# Side-chain swaps in a minibinder against a bacterial multidrug transporter

A glutamate on a loop marks the site studied here, on a target annotated as a bacterial multidrug transporter. The site also includes prolines, a tyrosine, a methionine and a stretch rich in charged residues. All structures and effects on binding described below come from calculation, not experiment.

Target sequence, possibly one domain of the protein: MSETAEKIIYVTTNGPESPEKATLPFKLANAGLALDLDVVLALQGPAVYLAMPGMIPHVPDTNTSSLKQMLEVFVESGGRLLVCIPCMEERNLKATDLIEQAVPTSGSALTEEILSAKAILTY

Starting binder, 66 residues: SPAEDERQVGIYIQMLKDVREPEKRKSILALRPPPEVKRRLLARLGIEPGMSPDEAVARVEAYLAQ

In silico complex, binder last:
């Protein structure tokens, strides 16, 4: 890895109610990590539920590894998982409801991440 | 604990309230929370073992209408 890695951000609003769409950003995010990029995955709206360890272990896998496995690879490979604080508040989620690697993140903190990114994709 | 189980049931009820589409509700009902949470949730919704997904969604609709 070079002294500075290029940063790419994936923002998603697709949660457990949309299982196929929920998995797509993780596939791309993991591909980015395999290219040694600094990869940020920002969960907003119902996607915040994806960071919960006890509720979403078995999103249906239609043709790839389960979402649980993709998330595990993402965080173990150094991916940065940011979770929208207002979206958590609307859903009565506490930081302790999320996996340890998930970082509750304000809109201003996410904006700072975006301003230093080479690319941003939304899902 | 029973209190934490009830809190988690509430989270699932909120997920069901937030969507209107039957297919999205089916996706939520297919999730696998811890067994005690799932049992409490299904009992609360009046969903019985072996019930079809369409019938289960109808029970969700009925529950949320009260």
């Amino acid at each position: 890895m070079s002294e500075t890695a290029e940063k790419i951000i994936y923002v998603t609003t697709n949660g457990p109610e949309s299982p196929e769409k929920a998995t797509l950003p993780f596939k791309l995010a993991n591909a980015g990590l395999a290219l040694d990029l600094d990869v940020v995955l920002a969960l907003q709206g119902p996607a915040v539920y994806l960071a919960m360890p006890g509720m979403i272990p078995h999103v249906p896998d239609t043709n790839t590894s389960s979402l649980k496995q993709m998330l595990e690879v993402f965080v173990e490979s150094g991916g940065r998982l940011l979770v929208c604080i207002p979206c958590m508040e609307e859903r009565n989620l506490k930081a302790t409801d999320l996996i340890e690697q998930a970082v509750p993140t304000s809109g201003s903190a996410l904006t700072e991440e975006i301003l230093s990114a080479k690319a941003i994709l939304t899902y | 604990s029973p209190a934490e189980d009830e809190r988690q049931v509430g989270i699932y009820i909120q997920m069901l309230k937030d969507v209107r589409e039957p297919e999205k509700r089916k996706s939520i009902l297919a999730l696998r929370p811890p067994p005690e949470v799932k049992r409490r949730l299904l009992a609360r919704l009046g969903i019985e073992p072996g019930m079809s997904p369409d019938e289960a969604v109808a029970r969700v609709e009925a529950y949320l209408a009260q």

At the start, binder V19, K24, S27 and I28 gather around that glutamate, target E17. The binder's first helix lays Q8, I11, Y12 and M15 across a hydrophobic patch of target Y49, M52, M55 and L93. Each round modifies the running best, and its swaps carry forward only if predicted binding improves.

## Round 1: I11A and R32L

Swapping in I11A and R32L gives a poorer predicted binder. In the first helix, A11 keeps target M52 but loses Y49, M55 and L93. Loop residue L32 trades packing against target H58 for a backbone hydrogen bond to it and contact with P60. The lost hydrophobic coverage may outweigh these gains.

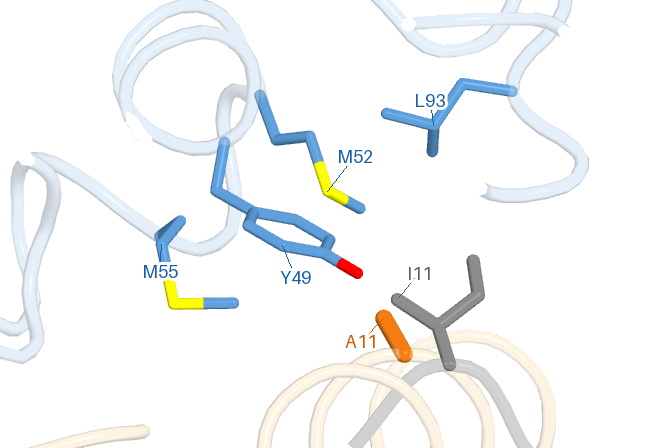
I11A is shown with the old side chain in gray, the new one in orange, and target Y49, M52, M55 and L93 in blue. Only one of the repeated predictions is pictured each time, with dashes for its possible hydrogen bonds; some don't hold up in repeat predictions, and the text doesn't count them.

## Round 2: S27R and P34L

With S27R and P34L, predicted binding is essentially unchanged. In the second helix, R27 retains serine's contacts with target E17 and P19 and adds a hydrogen bond to the E17 backbone, to no evident benefit. Loop residue P34 only grazes target G54, and leucine finds no lasting partner.

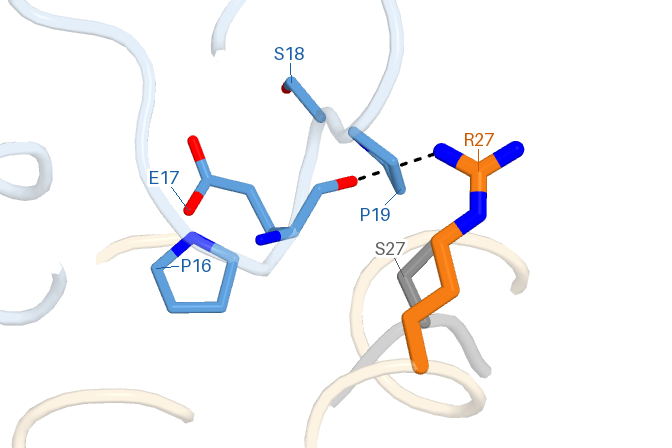
S27R is shown beside target P16, E17, S18 and P19.

## Round 3: I11L and S27F

The swaps I11L and S27F are predicted to destabilize the complex severely. The binder can no longer be placed reliably. Leucine reshapes the side chain facing the target's hydrophobic patch, and phenylalanine adds bulk beside target E17 and P19, so either could spoil the fit.

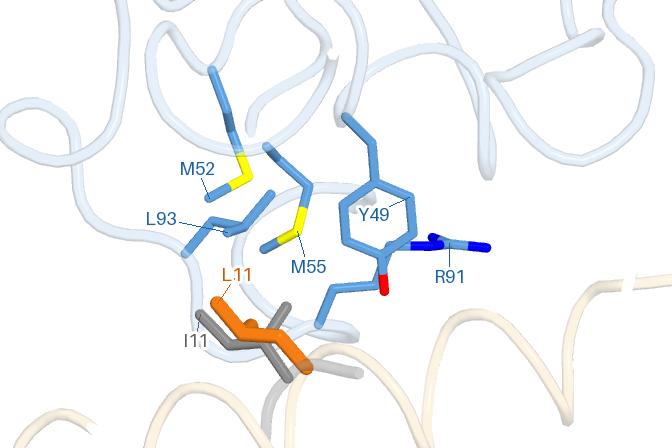
I11L is shown with target Y49, M52, M55, R91 and L93.

## Round 4: I11N and R32L

Combining I11N with R32L reduces predicted binding. The polar N11 only skims target Y49, M52 and M55, where isoleucine sits snugly, while L32 again forms a backbone hydrogen bond with target H58. As in round 1, lost hydrophobic contact is a plausible cause, although both rounds share R32L.

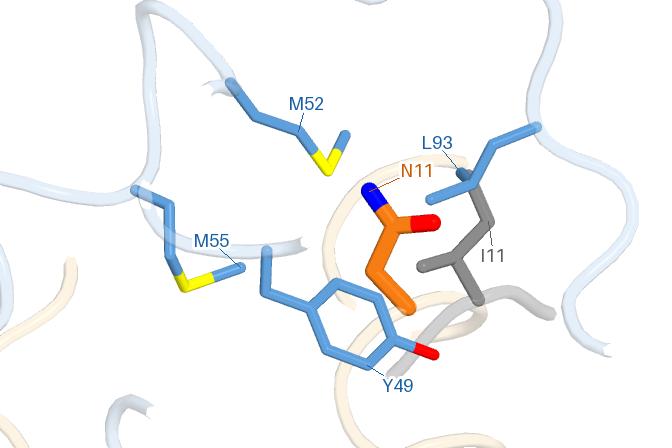
I11N is shown among target Y49, M52, M55 and L93.

## Round 5: R7A and P33A

R7A and P33A leave predicted binding about the same. The first helix loses its salt bridge from R7 to target D97, and A33 in the loop brushes target H58, where proline has no lasting contact. The bridge may be dispensable, or new contacts from binder Y12 and L31 to target H58 may compensate.

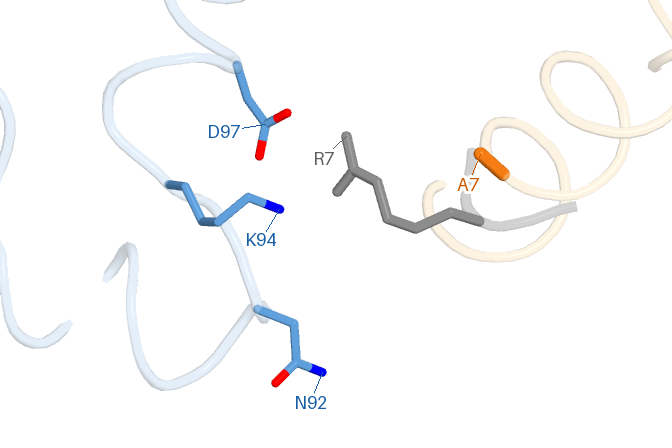
R7A is shown near target N92, K94 and D97.

## Round 6: R7K and K24R

The design with R7K and K24R is a poorer predicted binder. K7 preserves the salt bridge to target D97, but R24 in the second helix nearly loses lysine's contact with target E17. The binder shifts, moving its Y12 from target M55 to H58. Conserving charge evidently does not guarantee the same fit.

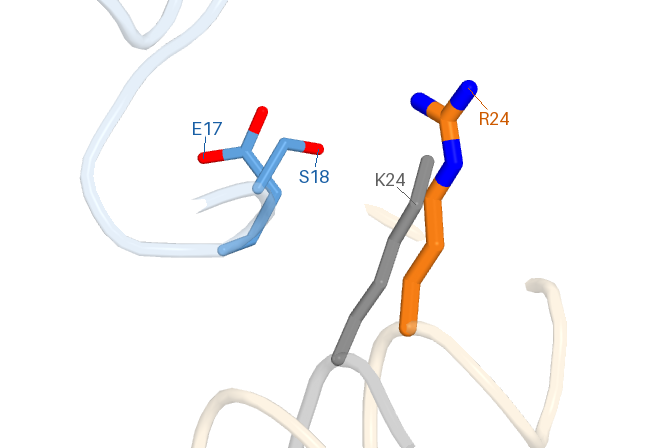
K24R is shown beside target E17 and S18.

## Round 7: D18Y and P34L

After D18Y and P34L, predicted binding is sharply reduced, and no dependable arrangement emerges. D18, at the end of the first helix, lies just within reach of target Y49 and R91. Because P34L is tolerated in round 2, suspicion falls on the tyrosine, which adds bulk and removes a negative charge near that arginine.

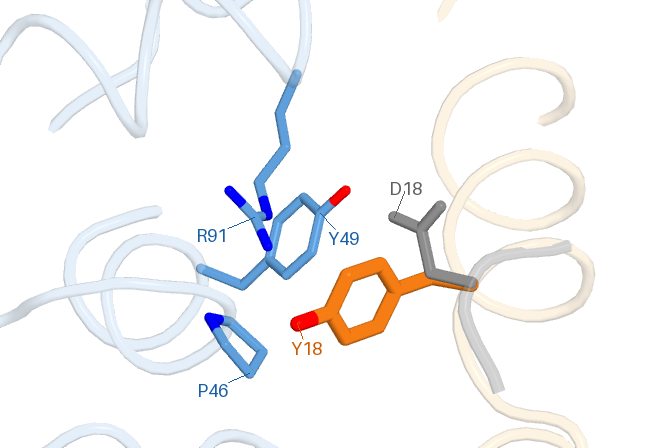
D18Y is shown with target P46, Y49 and R91.

## Round 8: I11N and K24D

Together, I11N and K24D make a much poorer predicted binder, whose position on the target is uncertain. The loss exceeds that of round 4, which also contains I11N. Aspartate may be too short to replace lysine against target E17, although the rounds also differ at binder position 32.

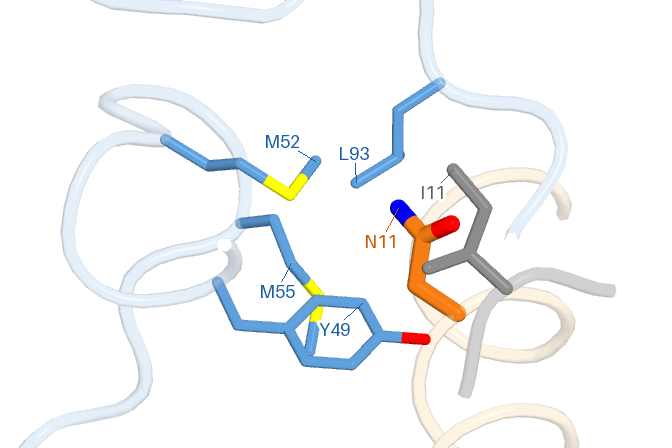
I11N is shown against target Y49, M52, M55 and L93.

## Round 9: R32Q

The single swap R32Q leaves predicted binding practically unchanged. Glutamine rests against target H58 as arginine does, which suggests that this loop contact needs no positive charge.

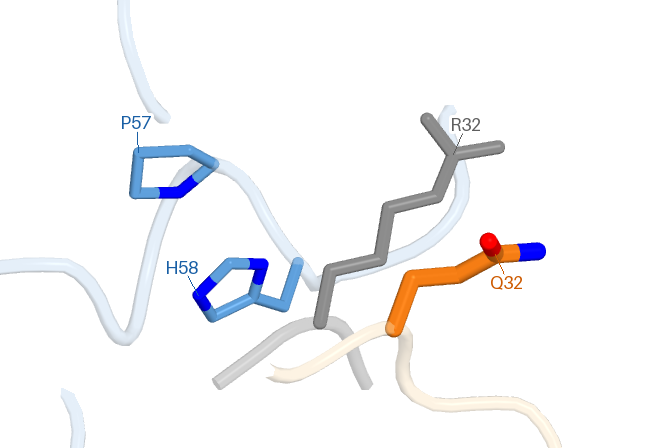
R32Q is shown next to target P57 and H58.

## Round 10: Y12F and K24R

Y12F and K24R are predicted to destabilize the complex, so the starting design remains the running best. In the first helix, F12 keeps tyrosine's contact with target M55. R24 still meets target E17 but brings its charge near target K21. Both rounds containing K24R fare worse, which implicates it without isolating it.

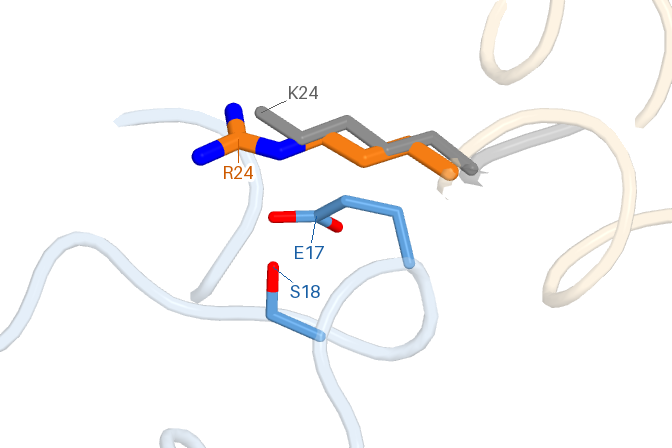
K24R is shown with target E17 and S18.

## Round 11: M15Y

M15Y improves predicted binding and enters the running best. Methionine at this first-helix position meets only target Y49. Tyrosine keeps that contact, reaches target M55 and E17, and hydrogen bonds to both the side chain and backbone of E17. Its ring appears to suit the hydrophobic patch while its hydroxyl anchors the polar loop, outweighing the contact that binder I11 loses with target Y49.

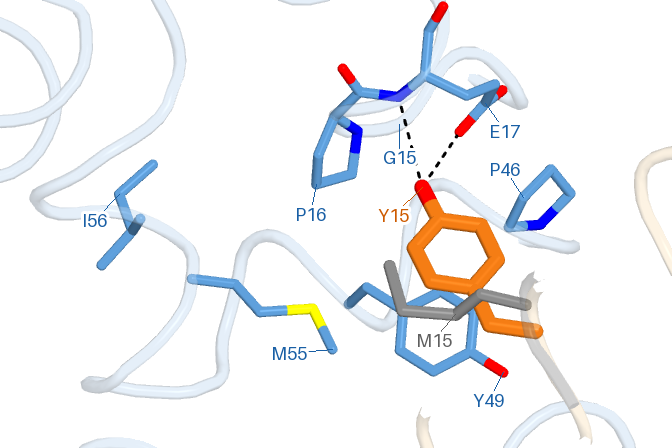
M15Y is shown among target residues including P16, E17, Y49 and M55.

## Round 12: I11Y and Y15M

Pairing I11Y with the reversal Y15M greatly reduces predicted binding. Y11 keeps isoleucine's contacts with target M52 and L93 and adds a hydrogen bond to D97. M15 touches target Y49 and M55 but gives up every link to E17. That loss probably matters, and the size of the drop suggests that the bulky Y11 also carries a cost.

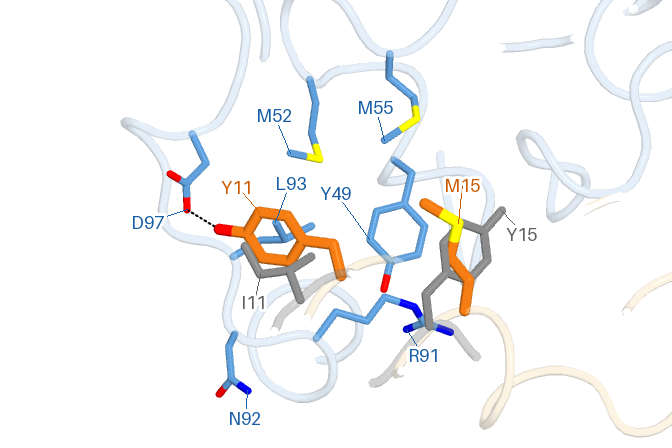
I11Y and Y15M are shown with target residues including Y49, M52, M55, L93 and D97.

## Round 13: V19A and L31I

The loop swaps V19A and L31I yield a far poorer predicted binder. The smaller A19 largely withdraws from target E17, and I31 keeps target M55 but loses P16. Binder I28 also leaves target E17, and binder Y15 loses its hydrogen bond to that side chain. New hydrogen bonds elsewhere apparently cannot offset a looser hold on this loop.

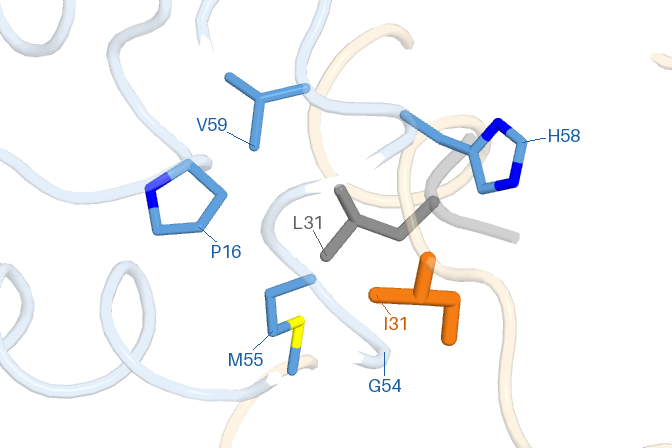
L31I is shown near target P16, G54, M55, H58 and V59.

## Round 14: Q14Y and R32H

Q14Y and R32H are predicted to stabilize the complex, and both join the running best. In the first helix, Q14 hardly reaches target E90, whereas Y14 hydrogen bonds to it and lies against E90 and R91. H32 simply maintains the contact with target H58. Tyrosine is therefore the likelier contributor, though neither swap is tested alone.

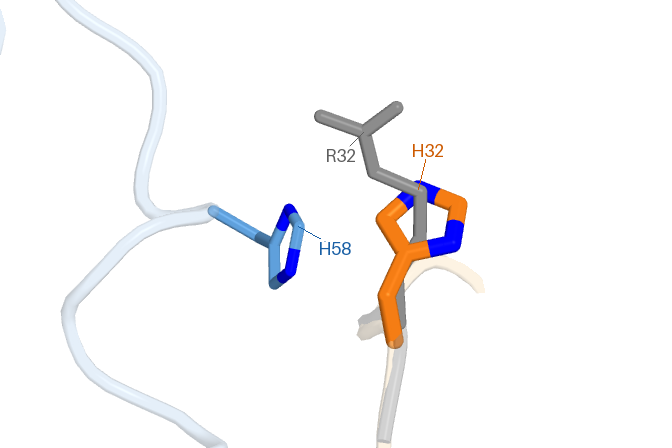
R32H is shown beside target H58.

## Round 15: R7D and Y15K

With R7D and Y15K, predicted binding is greatly reduced, and the complex has no trustworthy model. Aspartate replaces an arginine that bonds to target D97 and the N92 backbone, possibly turning attraction to D97 into repulsion. K15 could in principle pair with target E17, but it lacks the ring that covers target P16, Y49 and M55.

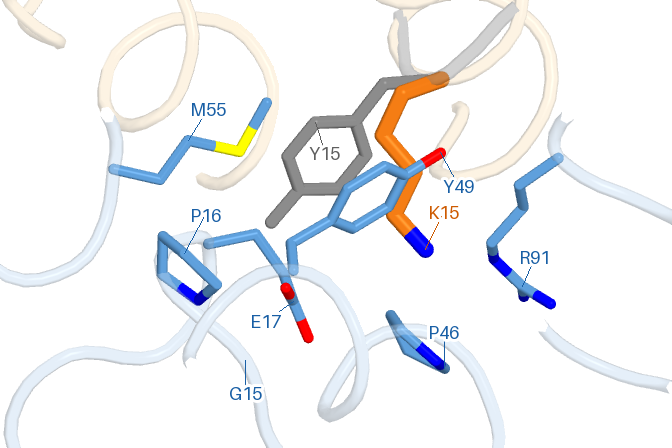
Y15K is laid onto the earlier design's pose, near target P16, E17, Y49 and M55.

## Round 16: I11Q and Y15L

The I11Q and Y15L variant is a much poorer predicted binder, with no clear binding position. Glutamine puts a polar group where isoleucine meets target L93. Leucine remains hydrophobic but cannot supply tyrosine's hydrogen bonds to target E17. Both changes may contribute.

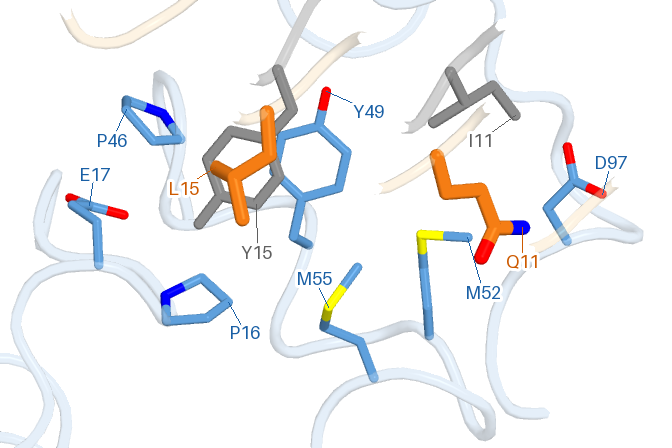
Y15L and I11Q are shown with target residues including E17, Y49, M52 and M55.

## Round 17: I11Y and Y15E

Introducing I11Y and Y15E is predicted to destabilize the complex strongly. The model is too uncertain to assign new contacts. Glutamate would replace the aromatic ring with a negative charge near target E17, and tyrosine may crowd the space that isoleucine occupies beside target L93.

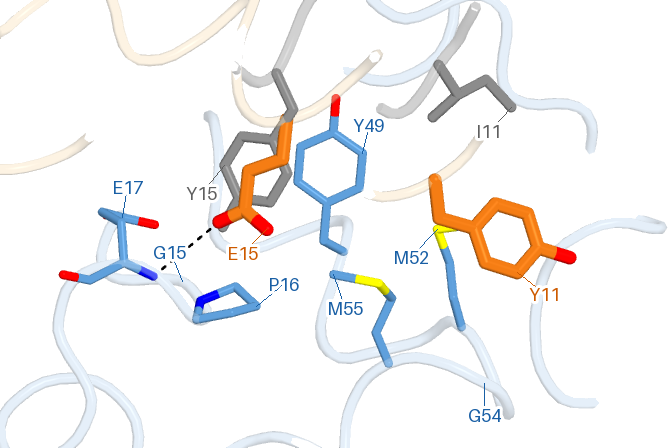
Y15E and I11Y are shown among target residues including P16, E17, Y49, M52 and M55.

## Round 18: Q8V and K24E

Q8V and K24E produce a better predicted binder, which becomes the running best. In this design, neither glutamine nor valine at position 8 of the first helix holds a target contact. E24 lies against target E17 as lysine does, despite their like charges, so the local contacts do not explain the gain. Elsewhere, binder E4 gains a salt bridge to target K94 and binder I11 reaches target N92, perhaps through a small adjustment in fit.

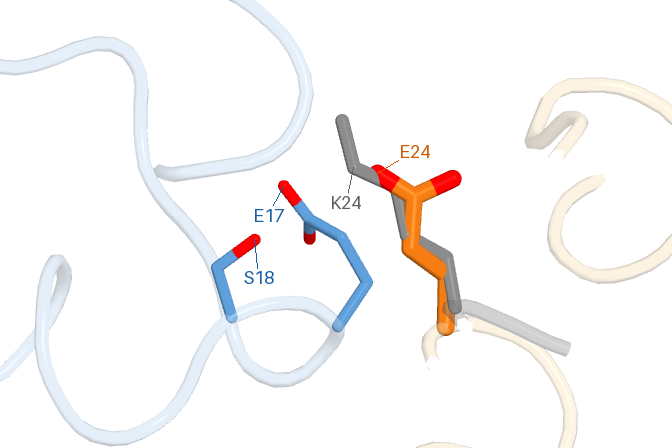
K24E is shown next to target E17 and S18.

## Round 19: I11R and Y15T

Following I11R and Y15T, predicted binding is severely reduced, and the binder's placement is unresolved. Arginine brings a long, charged side chain to isoleucine's place against target N92 and L93. Threonine has a hydroxyl but is probably too short to span target Y49 and E17 as tyrosine does.

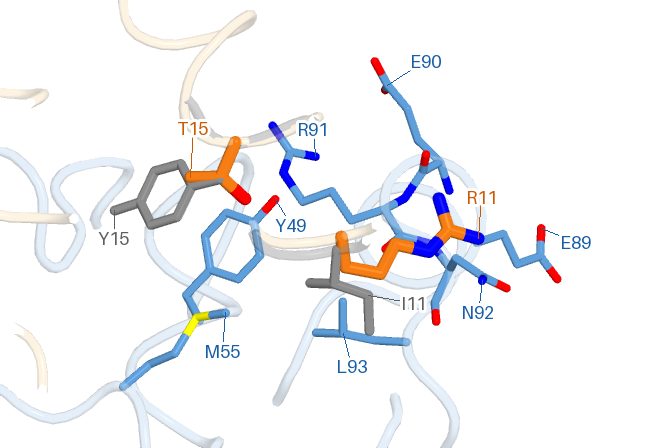
I11R and Y15T are laid onto the earlier design's pose, near target Y49, M55, R91, N92 and L93.

## The final design: Q8V, Q14Y, M15Y, K24E and R32H

The best design overall comes from round 18 and also carries the swaps of rounds 11 and 14. It is a far better predicted binder than the start, and its interface is modelled with confidence.

Final binder: SPAEDERVVGIYIYYLKDVREPEERKSILALHPPPEVKRRLLARLGIEPGMSPDEAVARVEAYLAQ

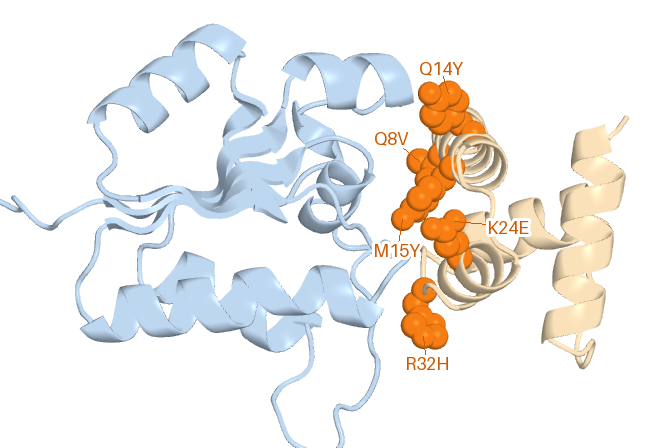
The whole final complex is shown with the target in pale blue, the binder in pale orange and the side chains that differ from the start as orange spheres.

## What the target wants from a binder

The predictions favor a binder that links the target's E17 loop to the neighboring hydrophobic patch. Tyrosine at binder position 15 has the clearest support, as the only swap shown to help alone. Its ring covers target P16, Y49 and M55 while it hydrogen bonds to E17. Binder V19, S27, I28 and L31 complete the enclosure of that loop, and binder Y12 adds an aromatic contact with target M55.

Along the first helix, the predictions favor isoleucine at position 11, against target N92 and L93, and probably tyrosine at 14, against target E90 and R91. Binder E4, R7 and D18 form salt bridges with target K94, D97 and R91, respectively, although the R7 bridge appears dispensable in the starting design. Binder position 32 accepts arginine, glutamine or histidine beside target H58. At binder position 24, glutamate is favored in combination with V8, whereas designs with arginine or aspartate fare worse, so charge alone is a poor guide.

The predictions argue against replacing binder I11 or Y15, adding an aromatic ring at 18 or 27, or trimming V19 while reshaping L31. These cautions rest on paired swaps, so individual blame is uncertain. Overall, the favored binder keeps its close packing around target E17 and the hydrophobic patch, and adds hydrogen bonds where that packing is preserved.